Replacement by replacement: a minibinder for peptide deformylase

The target is bacterial peptide deformylase: MALLEIRTYPDPVLRKVAKPIDDINDDIIKLAEDMIETMRLFRGAGLAANQVGVPIRMIVLEPESDKKDRGNKKSDALILINPVIVKSEEEEIAEEGCLSLPKFYEYIKRAKKVSVKGLSTANIPFEMECDGHMARAFQHEIDHLNGVLFIDYLSPIKRNLFKKKYVKKDR

The starting binder is a helical miniprotein of 79 residues: SRKRRLDRLIDAAVDLYKEGDSAKDRRAALRAFRRFLRKHPDPELRRLYRRMRKARKNPKRFKKILMRFLRALLKARKQ

Modelled complex:
């Protein structure tokens, strides 16, 4: 099956620091493809391998585009291996959600512009500069690789309210 | 059409898996699944539907079966 289980808070895997990938083999490429399919079905802007229970340093992202239909728009998703942010500039506040934190949305301050380095699945180094939605998505997904969730940026009061909300959910 | 009803059912199953973990949400989705299966019988989907009904008081088990149901819906959509 190509669909992966999305791990949700408070699953411990979401707090693991992902291990670097030093061998881009067929299993890594298959996982990347399954992550893209999972991200697109659930209409995510990105997905980190930690979120599917595999704490390795890989993320996938949707390029910014008009998304009118699930899975029917055939643009290439980005696959980044061992991604790092090497430069960040300016600040912007925007709303974030996360597939691992269902029904929770909050405004988060992040860098408006970033430079990201990483590897493609073909083991080719690249560097990318981006801003706006893409810069936010890179920061969000790279945080997952470090065991960081966007709720970690909330004030202690807001974070406590979030925790109470998740305890009260019907299971 | 069948394909459009199936797309709406896929959307409902995705929404339930993503955000709908209350007993109320599970009951509402099960009603929609039953309505679809009455109009478009499918042995595999019906089996998974019945398993979801039996698991409706166990959210963790329900979610596992819902993922299998969603996979089966996607397979049926490609036919």
């Amino acid at each position: 099956m190509a669909l992966l289980e999305i791990r949700t808070y408070p699953d411990p895997v979401l707090r693991k620091v992902a291990k670097p990938i030093d061998d881009i083999n067929d299993d890594i490429i298959k996982l990347a493809e399954d992550m893209i399919e999972t991200m697109r079905l659930f209409r995510g802007a990105g997905l980190a391998a930690n979120q599917v229970g595999v704490p390795i340093r890989m993320i996938v992202l949707e390029p910014e585009s008009d998304k009118k239909d699930r899975g029917n728009k055939k643009s290439d998703a980005l696959i980044l291996i061992n991604p790092v942010i090497v430069k960040s500039e300016e600040e912007e506040i925007a709303e974030e959600g996360c597939l691992s934190l269902p029904k929770f949305y909050e405004y988060i301050k992040r860098a408006k512009k970033v430079s990201v380095k990483g590897l493609s699945t073909a083991n080719i180094p690249f560097e990318m500069e981006c801003d706006g939605h893409m810069a936010r998505a890179f920061q969000h997904e790279i945080d997952h690789l470090n065991g960081v969730l966007f709720i970690d940026y909330l004030s202690p009061i807001k974070r406590n309210l979030f925790k109470k909300k998740y305890v009260k959910k019907d299971r | 059409s069948r394909k459009r009803r199936l797309d709406r059912l896929i959307d409902a199953a995705v929404d339930l898996y993503k955000e709908g973990d209350s007993a109320k949400d599970r009951r509402a989705a099960l009603r929609a699944f039953r309505r679809f299966l009455r109009k478009h019988p499918d042995p595999e989907l019906r089996r998974l539907y019945r398993r979801m009904r039996k698991a409706r008081k166990n959210p963790k088990r329900f979610k596992k079966i819902l993922m299998r149901f969603l996979r089966a819906l996607l397979k049926a959509r490609k036919q």

The site centers on a hydrophobic patch formed by target L41 and F42, on a helix, and L3, near the N-terminus. Binder V14, Y17 and K18 meet it from helix 1, and M67, L70, R71 and L74 from helix 4. Around it, binder D11 forms a salt bridge with target R43, binder D21 forms another with target K169, and binder E19 reaches a target loop carrying K103 and Y105.

All structures and outcomes here are computed predictions, unverified by experiment. Each round modifies the reference, the best design so far, beginning with the starting binder.

In the K18->E + P59->E variant, the binder's predicted hold on the target is weaker. Binder K18 lies against target F42 and hydrogen-bonds to its backbone, while binder P59, on helix 4, has no stable contact. The variant cannot be placed reliably, so its contacts are unknown. Glutamate's side chain cannot donate a hydrogen bond as lysine's can, a possible cause, though either replacement could be responsible.

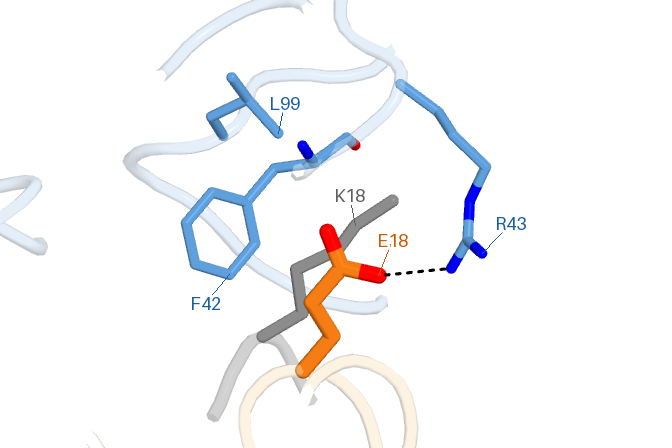
K18->E near target F42, R43 and L99, with the old side chain gray, the new one orange and target residues blue. The close-ups each come from a single predicted structure, whose polar contacts are dashed; the discussion ignores those that don't recur across predictions.

The E19->D + G20->P variant shows essentially unchanged predicted binding. At the end of helix 1, the shorter aspartate trades hydrogen bonds to target K103 and Y105 for salt bridges to target K103 and K169, perhaps an even exchange. Proline in the following loop loses only glycine's glancing contact with target K103. The reference stays.

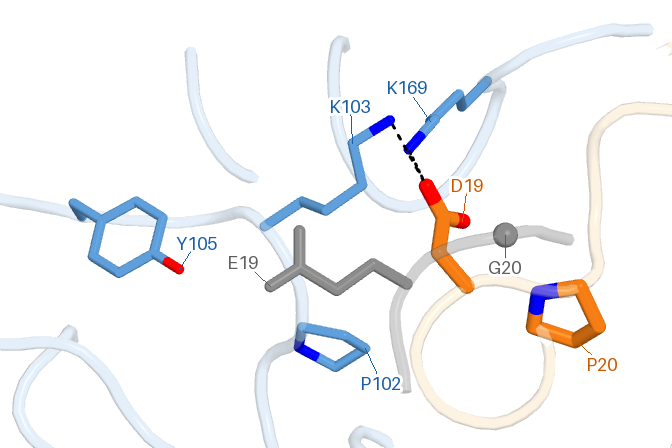
E19->D + G20->P beside target K103, Y105 and K169.

Carrying D21->E + L70->A, the binder is predicted to interact far more weakly than the reference. No reliable pose emerges. In the reference, loop residue D21 pairs with target K169, and binder L70 rests on target L3, L41 and F42. Glutamate keeps the charge whereas alanine removes most of a hydrophobic side chain, making L70->A the likelier, though unproven, cause.

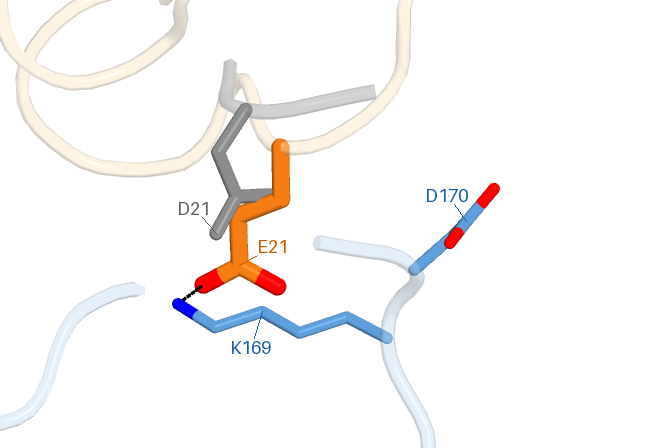
D21->E beside target K169 and D170.

The binder with V14->A + R71->E is a predicted hit comparable to the reference. Alanine still touches target L41 and F42. Glutamate keeps the packing and hydrogen bond at target L3 but loses target M1. Elsewhere, binder L74 picks up target M1, binder Y17 bonds to the backbone of target I6, and binder L70 leaves target L3. These shifts may cancel, and neither replacement is kept.

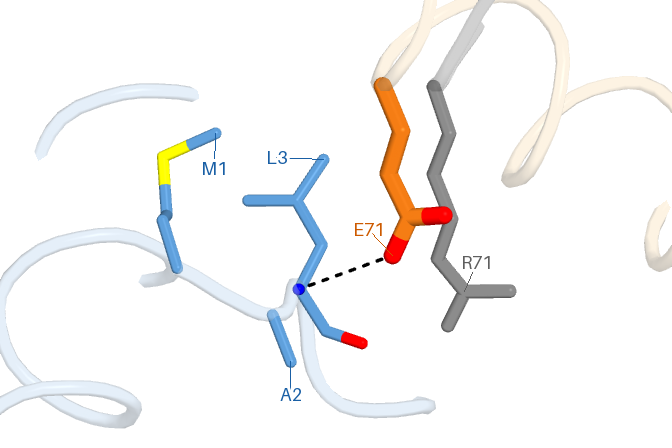
R71->E beside target M1, A2 and L3.

If D11->P + K18->S is made, binding is expected to be compromised. Proline loses the salt bridge to target R43 and may also distort helix 1, since it lacks a backbone amide hydrogen. Serine still touches target F42 but no longer bonds to its backbone, probably because it is too short. Either loss could matter.

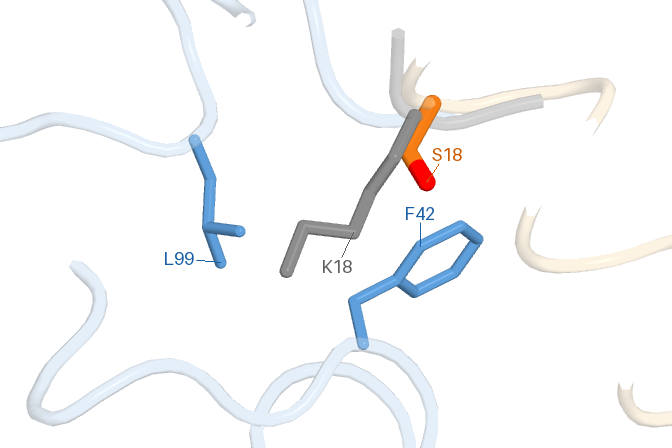
K18->S beside target F42 and L99.

Looking at R71->F, the computed verdict is unfavorable. Binder R71 lies along target M1 and L3 and hydrogen-bonds to the latter's backbone. The variant has no trustworthy pose to inspect, but phenylalanine cannot make that bond, suggesting that hydrophobic bulk alone does not suit this position.

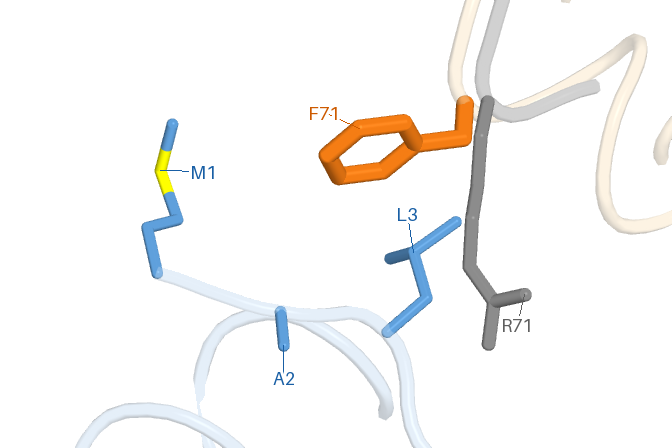
R71->F beside target M1, A2 and L3.

In the E19->D + S22->A variant, the modelled hold is about unchanged. Binder D19 keeps its packing and backbone hydrogen bond with target K103 but loses the bond to target Y105, which seems dispensable here. Binder loop position 22 makes no lasting contact as either residue. The starting binder remains the reference.

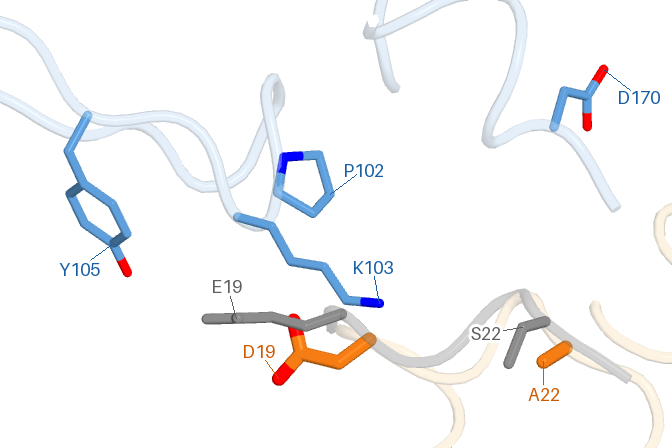
E19->D + S22->A with target K103, Y105 and D170.

The P59->D + K63->H variant shows improved predicted binding and becomes the reference. On helix 4, aspartate now rests against target K169, while histidine, like the lysine before it, only grazes target T8. Helix 1 also shifts its contacts. Binder Y17 gains packing on target P102 and hydrogen bonds to target L99 and K103, while binder E19 releases target K103 and binder K18 stops packing against target F42. The gain may come from this reseating, and neither replacement can be credited alone.

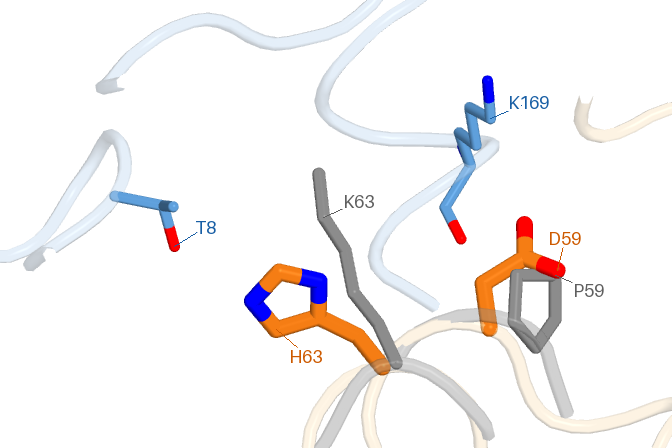
P59->D + K63->H near target T8 and K169, with the old binder laid onto the new pose.

Carrying K18->F + M67->K, the binder forms a far weaker predicted interaction than the reference, with no dependable pose. In the reference, binder K18 bonds to the backbones of target F42 and K103 and touches target L99, while binder M67 covers target F42. The pair removes a hydrogen-bond donor and puts a charge against the hydrophobic patch, and either could be costly.

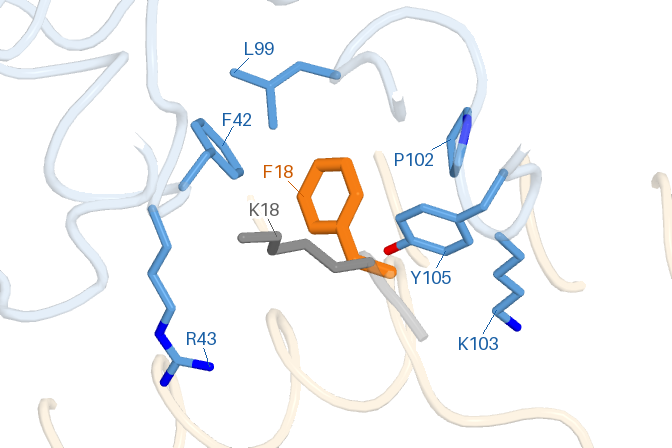
K18->F among target F42, R43, L99 and K103.

The binder with K18->F + D59->P is a far weaker predicted hit than the reference. It gives up the same lysine, plus the aspartate that touches target K169, and again cannot be placed reliably. Because the starting binder docks with P59, suspicion falls on the rigid, nonpolar ring at position 18.

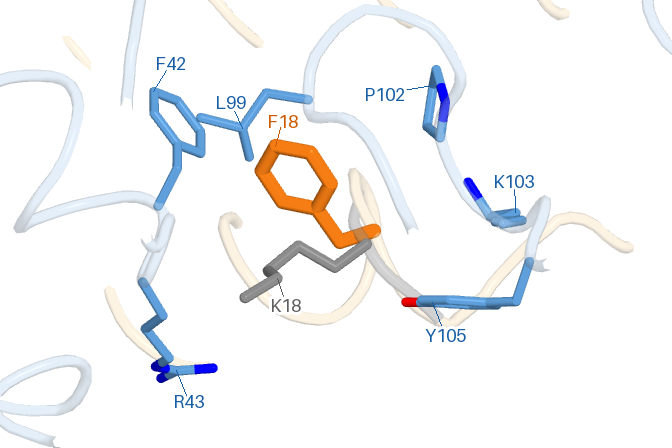
K18->F with target F42, L99, P102 and Y105.

If Y17->R + G20->K is made, binding is predicted to suffer. Arginine keeps tyrosine's contacts with target F42, L99, P102 and K103, the new lysine only brushes target K103, and binder K18 regains packing on target F42. The contacts do not explain the decline. Added positive charge near target K103 is one possibility.

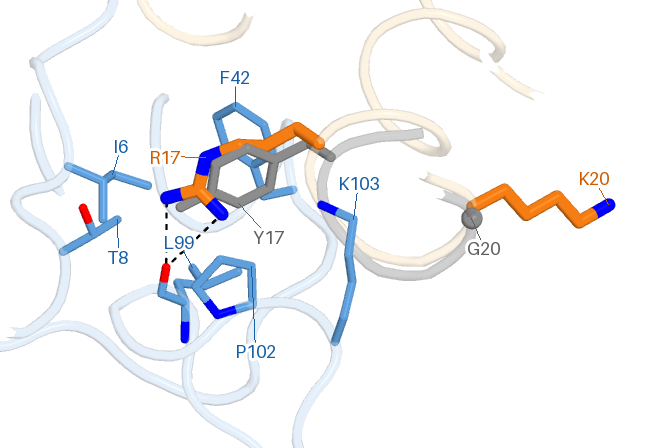
Y17->R + G20->K among target F42, L99, P102 and K103.

Looking at K18->R + L74->V, the predicted verdict is favorable, and both replacements enter the reference. Arginine preserves the bonds to the backbones of target F42 and K103, and its own backbone adds one to target Y105. It loses contact with target L99 and, like lysine, sits near the positive target R43. The smaller valine keeps target L41 but leaves target L3. Binder V14 moves from target L41 to R43, and binder K78 gains a salt bridge with target E37. The added polar contacts plausibly outweigh the lost packing, whichever replacement brings them about.

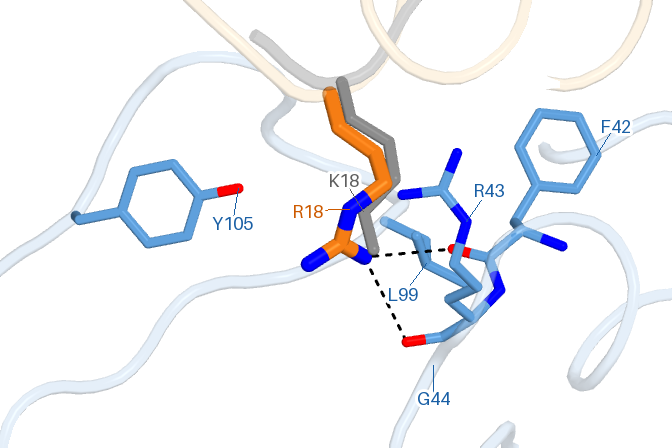
K18->R among target F42, R43, L99 and Y105.

In the D59->N variant, the computed hold is much the same. Asparagine still lies against target K169 and adds a hydrogen bond to its backbone. A negative charge at binder position 59 therefore seems unnecessary. The reference keeps D59.

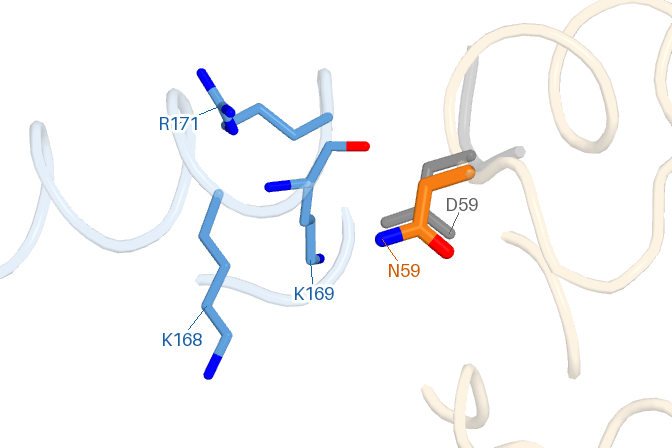
D59->N beside target K168, K169 and R171.

The Y17->Q + R18->M variant shows greatly reduced predicted binding. Glutamine scarcely reaches target F42 and loses tyrosine's contacts with target L99, P102 and K103. Methionine packs against target F42, L99 and P102 and keeps the backbone bond to target K103, but drops the hydrogen bonds to target F42 and Y105. Binder L16 also loses its bond to target K103. Extra hydrophobic contact apparently cannot make up for this network.

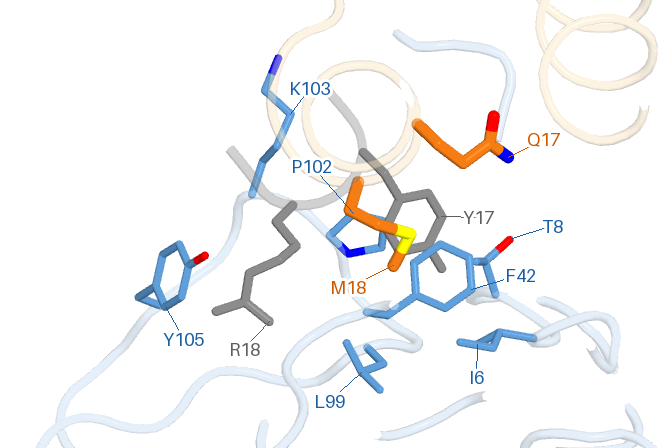
Y17->Q + R18->M among target F42, L99, P102, K103 and Y105.

Carrying G20->P + D59->P, the binder forms a predicted interaction that roughly matches the reference, which stays. Target K103 gains contacts with binder P20 and E19 and loses one with binder D21. Binder P59 no longer touches target K169, so that contact is probably either minor or offset by the changes around the loop.

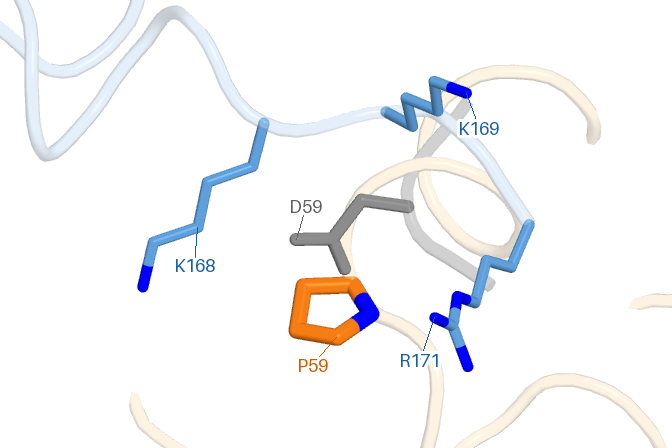
D59->P beside target K168, K169 and R171.

The binder with R18->M + R71->N is computed to be a far weaker hit than the reference. Methionine touches target F42 and L99 but keeps none of arginine's hydrogen bonds. The short asparagine touches target L3 without bonding to its backbone. Both helices thus lose polar attachments, a likely cause that a new bond from binder G20 to target K103 does not appear to offset.

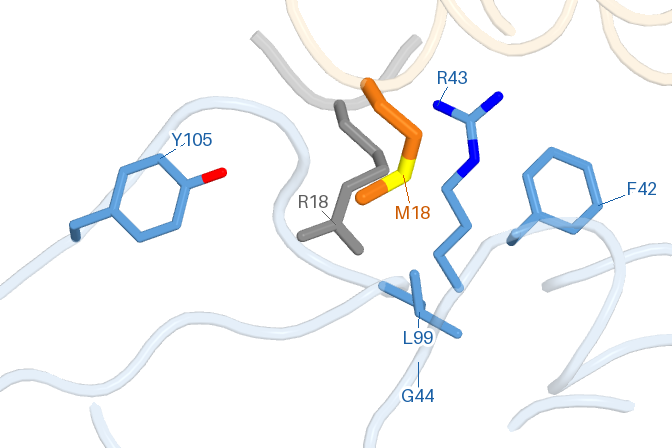
R18->M among target F42, R43, L99 and Y105.

If R71->Y is made, binding is expected to improve, and this single replacement joins the reference. Arginine engages only target L3, whereas tyrosine spreads across target L3, L4, L41 and F42 and hydrogen-bonds to the backbone of target L4. Its ring suits the hydrophobic patch and its hydroxyl can satisfy exposed backbone. That combination may explain why it helps where phenylalanine hurts, although the two replacements are made in different references.

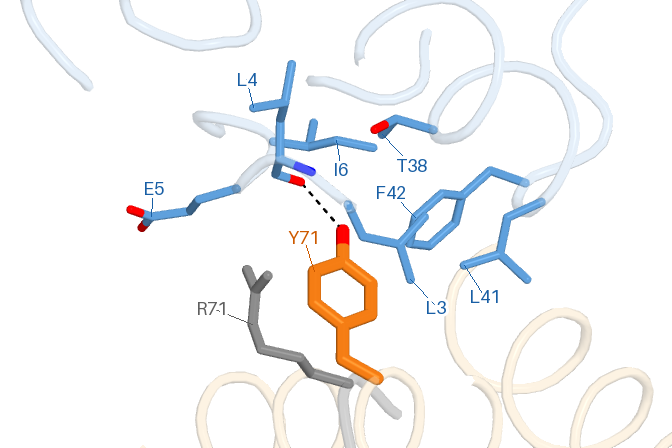
R71->Y among target L3, L4, L41 and F42.

The best design overall carries K18->R + P59->D + K63->H + R71->Y + L74->V. It has a confidently modelled interface and is predicted to bind far better than the start.

Its sequence is: SRKRRLDRLIDAAVDLYREGDSAKDRRAALRAFRRFLRKHPDPELRRLYRRMRKARKNDKRFHKILMRFLYALVKARKQ

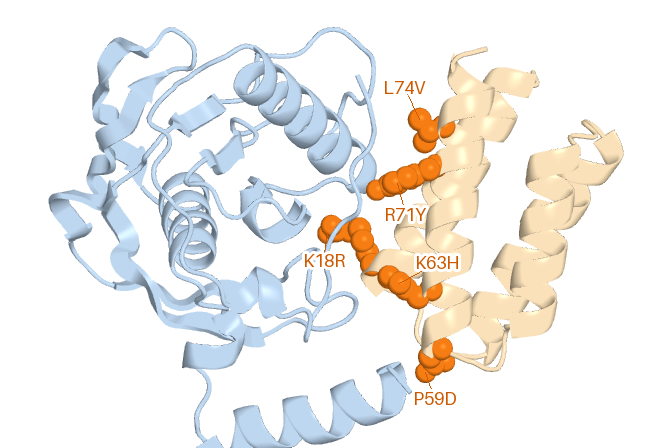
The final complex, with the target pale blue, the binder pale orange and side chains that differ from the start as orange spheres.

The predictions favor a binder that covers target L3, L41 and F42 with hydrophobic side chains while hydrogen-bonding to the nearby backbone. Binder V14, M67, L70 and V74 supply the cover, with V74 reaching target L3 in the final design. Tyrosines at binder positions 17 and 71 do both jobs, and the evidence is cleanest at 71. Position 18 appears to need a long, positive hydrogen-bond donor such as arginine or lysine, although it is never changed alone. At the rim, binder D11 and D15 pair with target R43, and binder K78 with target E37. Binder positions 19, 20, 22 and 59 seem more forgiving.

The predictions disfavor phenylalanine at binder position 71. With less certainty, because the replacements come in pairs, they also argue against acidic, short or nonpolar residues at 18, giving up tyrosine at 17, proline at 11, lysine at 67 and alanine at 70.